# Designing a minibinder against a peptidylprolyl isomerase

The site on this peptidylprolyl isomerase poses a chemical problem: an aromatic pocket lies beside both acidic and basic groups, and a binder has to cover the greasy surface while accommodating the charges. Our candidate is a 76-residue minibinder that presents a loop between its second and third helices. Every structure here is a computer prediction, and every outcome is calculated from the modelled interface rather than measured.

The target: MSEVIEGNVKIDRLSPGDGANFPKVGDLVTIHYTGTLENGQKFDSSLDRGSPFQCTIGVGHVIKGWDAAIPKLSVGEKARITIPGAYAYGERGFPGLIPPMATLIFDVELLKIN

The starting binder: QKMNLKKALKNPKLFEKWFDKYYEKAEKQGPLLVPSYEDERKFYQALVFVILKYPNASRKEIAKKVLKVLKEEEKQ

The predicted pose of the binder on its target:
Amino acid sequence: MSEVIEGNVKIDRLSPGDGANFPKVGDLVTIHYTGTLENGQKFDSSLDRGSPFQCTIGVGHVIKGWDAAIPKLSVGEKARITIPGAYAYGERGFPGLIPPMATLIFDVELLKIN
Amino acid sequence: QKMNLKKALKNPKLFEKWFDKYYEKAEKQGPLLVPSYEDERKFYQALVFVILKYPNASRKEIAKKVLKVLKEEEKQ
Repeated sequence: MSEVIEGNVKIDRLSPGDGANFPKVGDLVTIHYTGTLENGQKFDSSLDRGSPFQCTIGVGHVIKGWDAAIPKLSVGEKARITIPGAYAYGERGFPGLIPPMATLIFDVELLKIN
Repeated sequence: QKMNLKKALKNPKLFEKWFDKYYEKAEKQGPLLVPSYEDERKFYQALVFVILKYPNASRKEIAKKVLKVLKEEEKQ
């Protein structure tokens, strides 16, 4: 069941989490992810780097679509997050990697909070 | 201290300071981090791009390539 949230970000829940522990603004989250363009081309994956990604969520340290969507997941959850360009890398894109206004698709797993 | 990209591109010691600040983050964290200040974001993204494009390059080679990429971007 798809859920559409702020910025037309879409969450497709793939595997449930604990349903109880959700990130709050300012929490340190630990996440494995694989990011692809709409055409299926992978542009990045924490799995390829051999370690999970960590960030402080909800404070503008990552793309807006993550700040909107990650707090909606509980620990252990796997989800597919579709992020329109305005909530991803915007008009600039990421030169050489992500085209301007590209929609991005992330398969994420929320491993840990704090 | 906020980065001044134009000054960093003209001053090797300042460039090296910002390169050293972001190199490990770029290598470990990749493209998802988005520094809020525009000059830092441009610097960080160029660094991530060069690391990804040249996976076998030495740290010194990466620094030279990042400087070249950023100088070209600032001309436009």

Each design is compared with the baseline, the best binder so far. Substitutions always belong to the binder.

1. We begin with K28E and L32I. K28 makes a backbone hydrogen bond to target R49, and loop residue L32 sits among target Y33, F53, I63, W66 and F106. Predicted affinity decreases. The backbone bond survives, while I32 trades target I63 for V62, so its branching may suit the pocket less well.

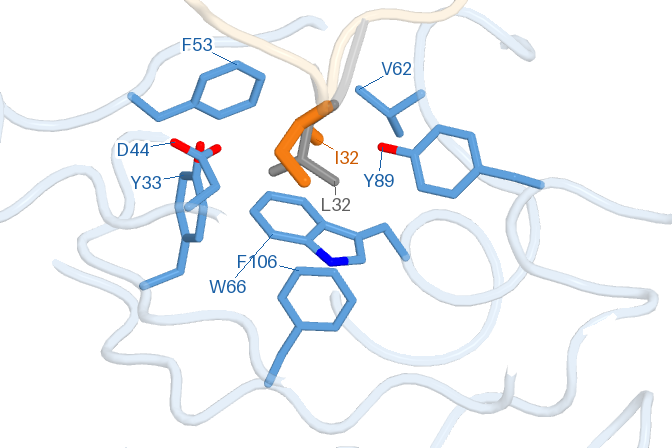
L32I (old side chain gray, new orange) among target residues in blue, including Y33, F53 and W66. Throughout, dashed lines are the polar contacts of just the one model drawn; the text follows the consensus of the predictions, so the two can differ.

2. Next come P31L and K42A. Loop residue P31 touches target D44, F94 and L97, its backbone bonding to target Y89; K42 lies against target R92. The design scores far below the baseline. No reliable pose emerges, perhaps because position 31 has little room.

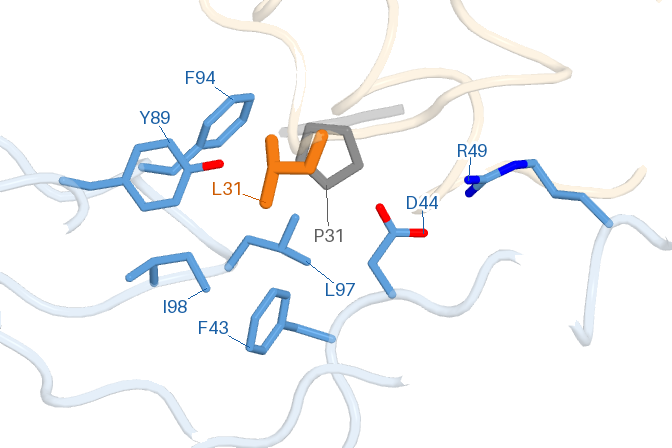
P31L beside target D44, Y89 and F94.

3. K28I and G30E change residues near target R49, while E73K, in helix 4, replaces a salt-bridge partner of target R92. Predicted affinity falls sharply. The binder cannot be placed confidently, though lysine facing arginine is a plausible liability.

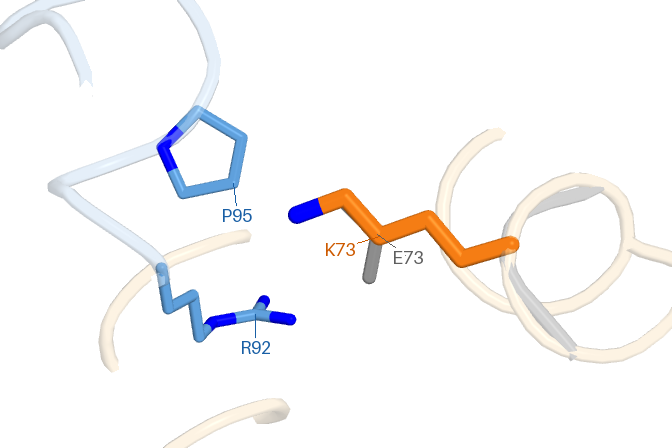
E73K, overlaid on the earlier pose, with target R92 and P95.

4. K28E now accompanies V48F, in helix 3, where valine rests on target F94. The pair is predicted to diminish binding greatly. The pose is uncertain, so crowding by the larger ring is only a guess.

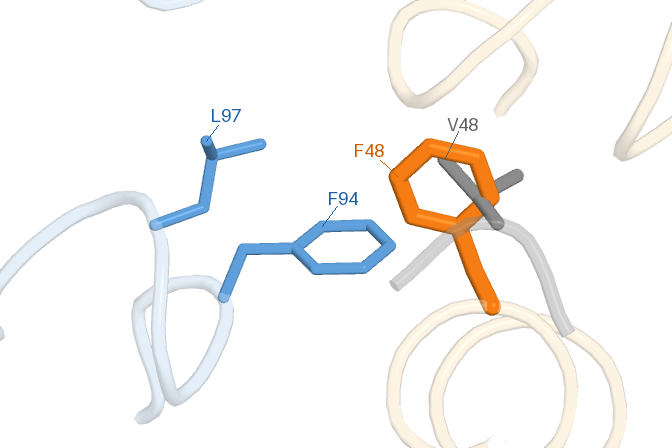
V48F near target F94 and L97.

5. Consider Q29N, F49M and L52K. Q29 touches target F53 and hydrogen-bonds to target R49 and Q54; F49 and L52 meet target G96 and L97, respectively. This design scores above the baseline and replaces it. N29 loses the bond to target Q54, K52 keeps its predecessor's contact, and M49 spreads across target F94, G96 and L97. Flexible methionine may fit this surface better, though its effect is not isolated.

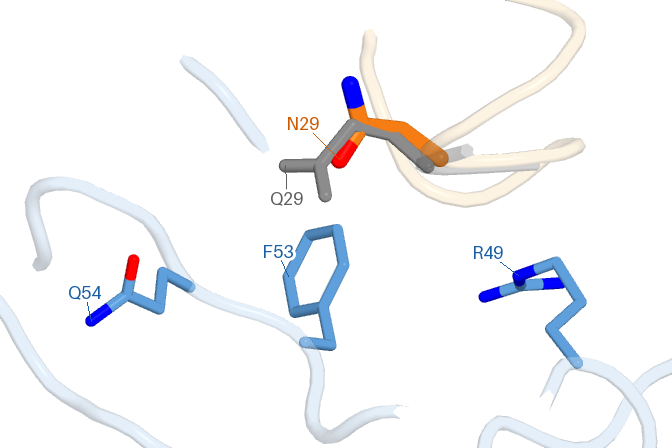
Q29N with target R49, F53 and Q54.

6. P31L returns with S36G and Q45E. S36 has no lasting contact, while Q45 hydrogen-bonds to target R92 and G93 and touches target F94. Predicted affinity drops steeply. As in design 2, there is no dependable pose, which casts suspicion on the shared leucine.

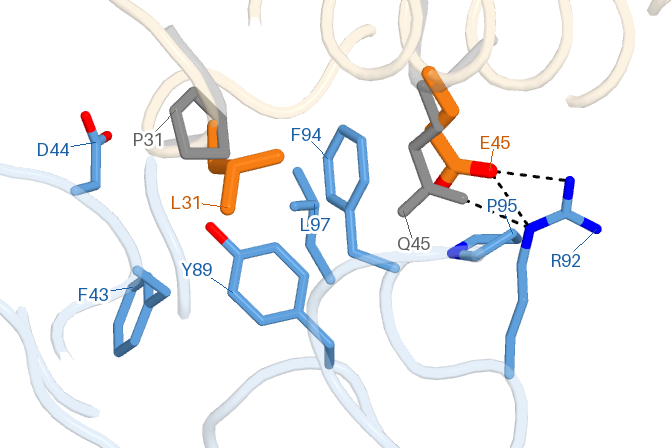
P31L and Q45E with target Y89, R92 and F94.

7. N29D, L32F and L33F alter the pocket leucine and two neighbours that lean on target F53. The result scores far below the baseline. D29 loses the backbone bond to target R49, and F33 moves to target H61. F32 still occupies the pocket, but its bulk may displace the loop.

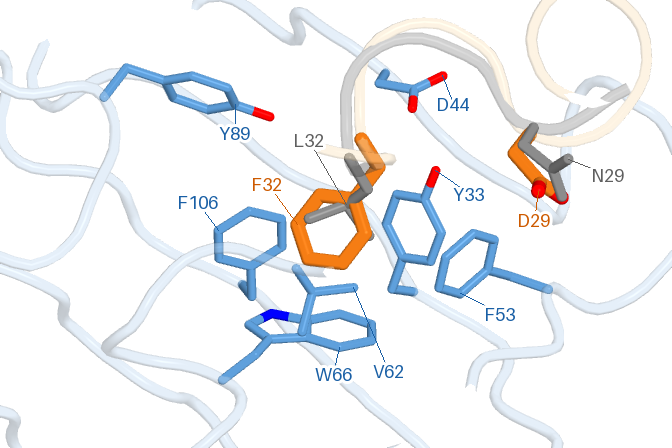
L32F and N29D with target Y33, F53 and W66.

8. N29Y and P31H put aromatic rings at positions touching target F53 and D44, respectively. Predicted binding diminishes greatly. Yet Y29 gains a hydrogen bond to target H61, and H31 bonds to target D44 and Y89. Meanwhile K28 releases target R49 and L33 leaves target F53, suggesting that the rings fit at their neighbours' expense.

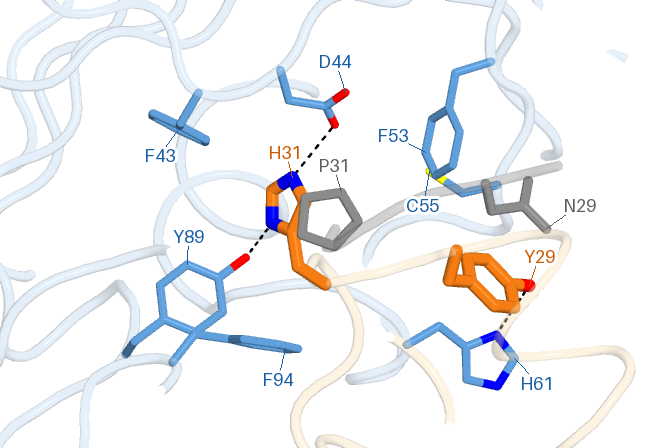
P31H and N29Y with target D44, H61 and Y89.

9. K28R, L32A and L33K change the residues at target R49, in the pocket and on target F53. Predicted affinity decreases markedly. A32 reaches only target F53, and although K33 bonds to target Q54, binder V34 loses its backbone bond to target H61. Alanine probably leaves the pocket underfilled.

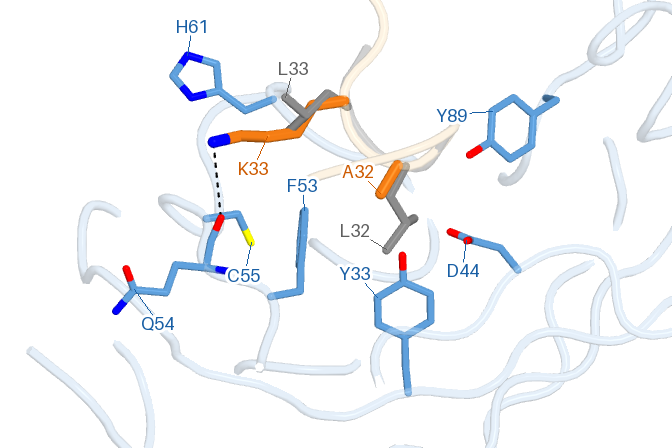
L32A and L33K with target Y33, F53 and Q54.

10. Now take P31S, L33M and I51M. The proline sits by target D44, L33 touches target F53, and I51 has no stable contact. Predicted affinity increases, and all three carry forward. S31 keeps the backbone bond to target Y89 and hydrogen-bonds to target D44 through both backbone and hydroxyl. M33 only grazes target H61 and M51 makes no steady contact, so the small, polar serine is the likeliest contributor.

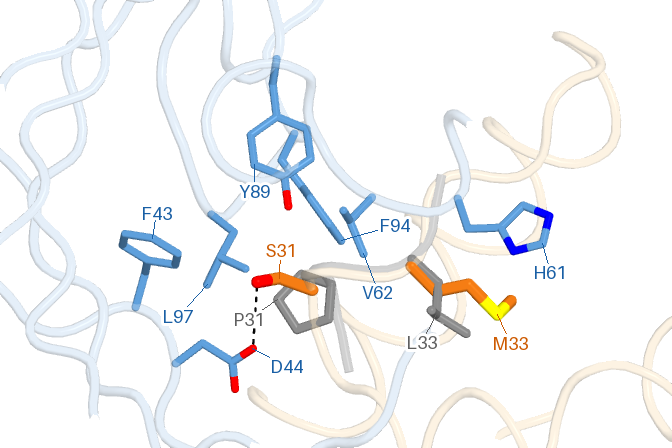
P31S and L33M with target D44, H61 and Y89.

11. M33Q replaces that lightly engaged methionine, and Q45E changes the glutamine bonded to target R92. Together they are predicted to boost binding, giving a new baseline. E45 and binder E38 both form salt bridges with target R92, Q33 meets target F53, and V34 leaves target H61, V62 and I63 for F94. Charge pairing plausibly drives the gain, which suggests Q45E was not the main problem in design 6.

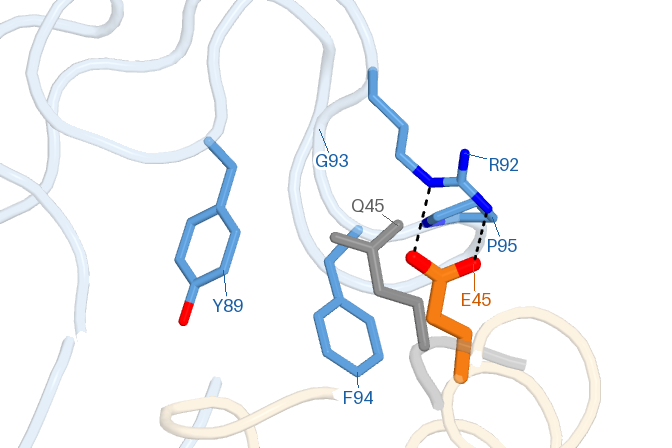
Q45E beside target R92, F94 and P95.

12. Q33D and E38F change a contact with target F53 and a salt bridge to target R92. The design scores far lower. The pose shifts: D33 pairs with target R49, F38 finds no steady partner, and L32 loses target F106. Both the missing bridge and the disturbed pocket may matter.

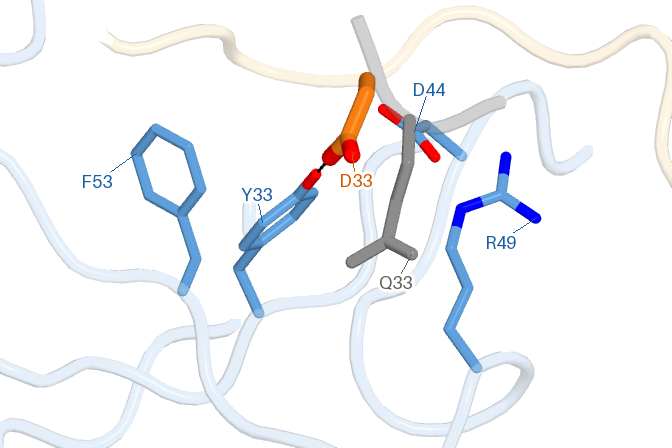
Q33D with target R49 and F53, the old binder overlaid on the new pose.

13. Next are G30Q, E38W and K52F. G30 brushes target Y33, D44 and R49, E38 pairs with target R92, and K52 by now forms a salt bridge with target D44. Predicted affinity falls heavily. The binder adopts a different pose, with F52 among target F43, Y89 and F94, and Q30 and W38 disengaged. Removing both charges may undermine the earlier arrangement.

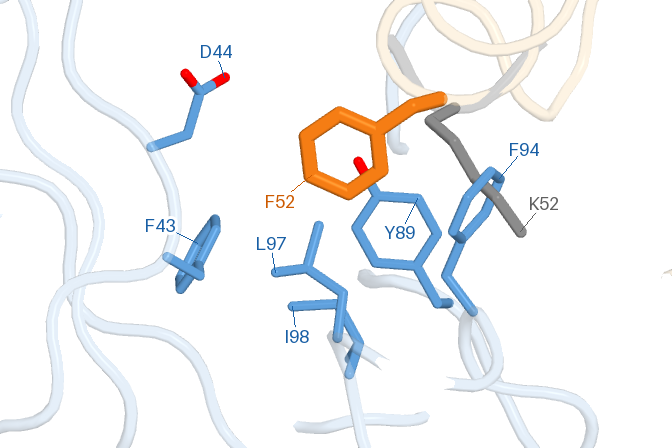
K52F with target F43, Y89 and F94, the old binder overlaid on the new pose.

14. N29F and E45M put hydrophobic groups where asparagine touches target F53 and glutamate pairs with target R92. This scores below the baseline. F29 keeps its contact and M45 still meets target F94, but the salt bridge is gone, a likely cost.

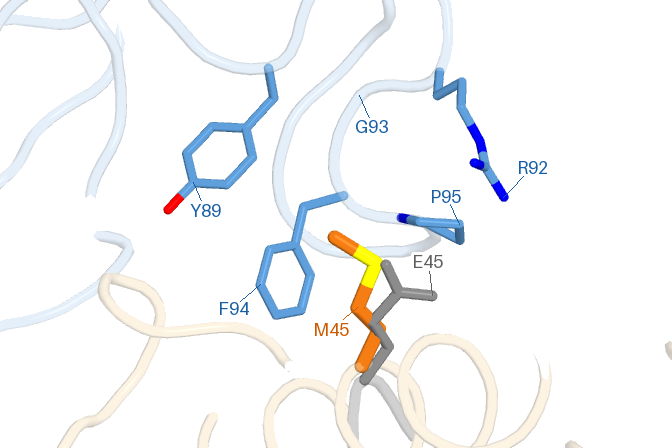
E45M near target R92 and F94.

15. S31R replaces the serine bonded to target D44 and Y89, and R41Q removes a positive charge beside target R92. Predicted binding weakens greatly. No trustworthy pose results; arginine's bulk at position 31 may outweigh any relief of repulsion.

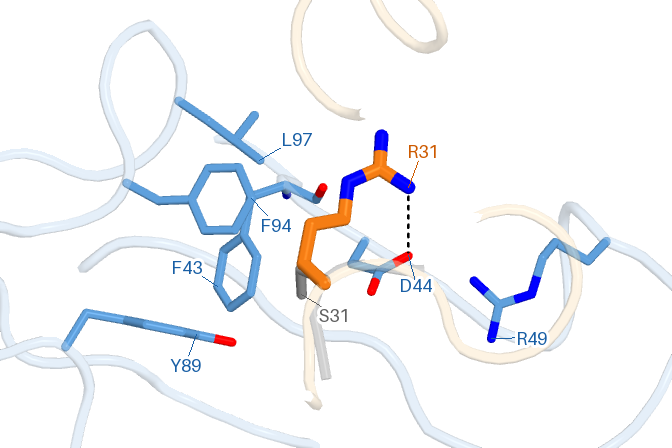
S31R with target D44, Y89 and F94.

16. L32I, V34I and K52L alter the pocket residue, a contact with target F94 and the bridge to target D44. The combination scores far below the baseline. Without a credible pose, contacts cannot explain why, though L32I also features in the decline of design 1.

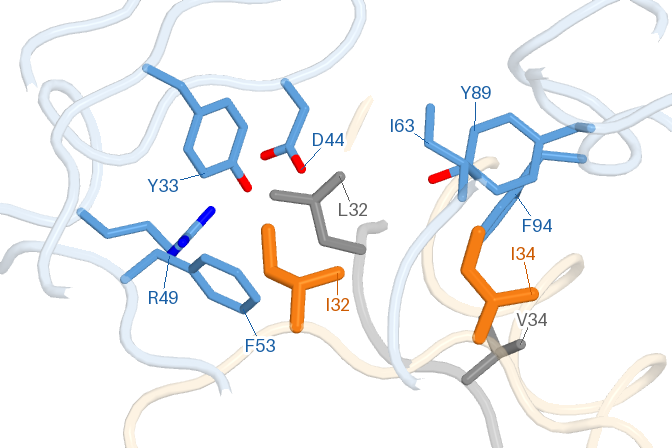
L32I and V34I, overlaid on the earlier pose, with target Y33, F53 and F94.

17. E27L changes a residue whose backbone bonds to target R49, and S31E changes the serine at target D44. Predicted affinity decreases sharply. The placement is unreliable, but a longer, acidic side chain beside that aspartate could bring both crowding and repulsion.

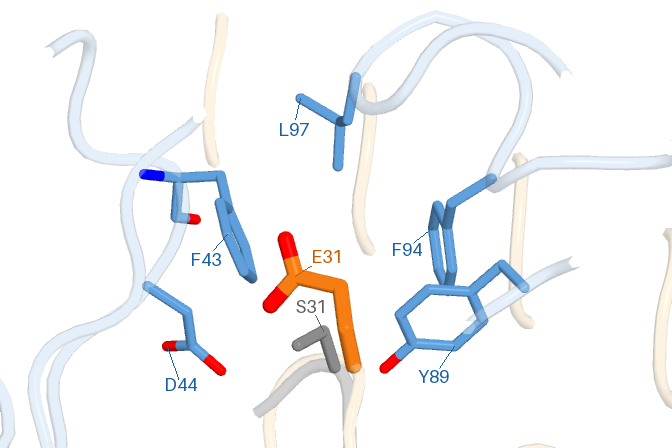
S31E with target D44, Y89 and F94.

The best binder is design 11, which carries Q29N, P31S, L33Q, Q45E, F49M, I51M and L52K relative to the start. It scores far above the starting binder, with a confidently predicted interface.

Its sequence: QKMNLKKALKNPKLFEKWFDKYYEKAEKNGSLQVPSYEDERKFYEALVMVMKKYPNASRKEIAKKVLKVLKEEEKQ

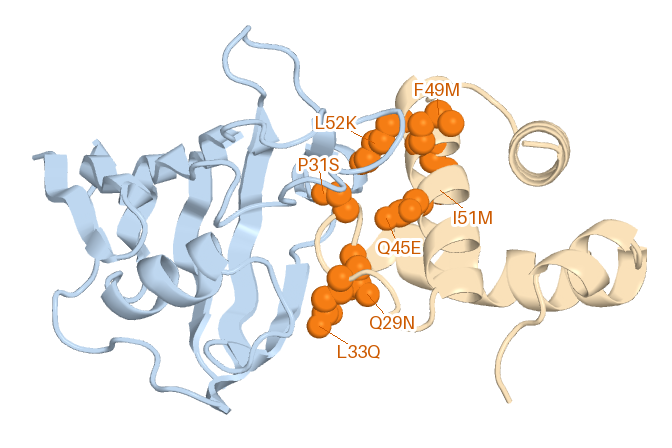
The final complex, with the target pale blue, the binder pale orange and side chains that differ from the start as orange spheres.

So what does this target want? In the binder's loop, the predictions favor leucine at 32, nestled among target Y33, F53, W66 and F106, beside a small residue at 31, preferably serine bonding to target D44 and Y89. Along helix 3, they favor glutamates at 38 and 45 facing target R92, valine at 48 and methionine at 49 against target F94 and G96, and lysine at 52 near target D44. Helix 2 holds target R49 through the backbone at 27 and 28.

The predictions disfavor bulk at 31, a smaller, larger or differently branched residue at 32, and hydrophobic replacements for the salt-bridging residues. Because every design combines substitutions, each of these preferences remains an inference.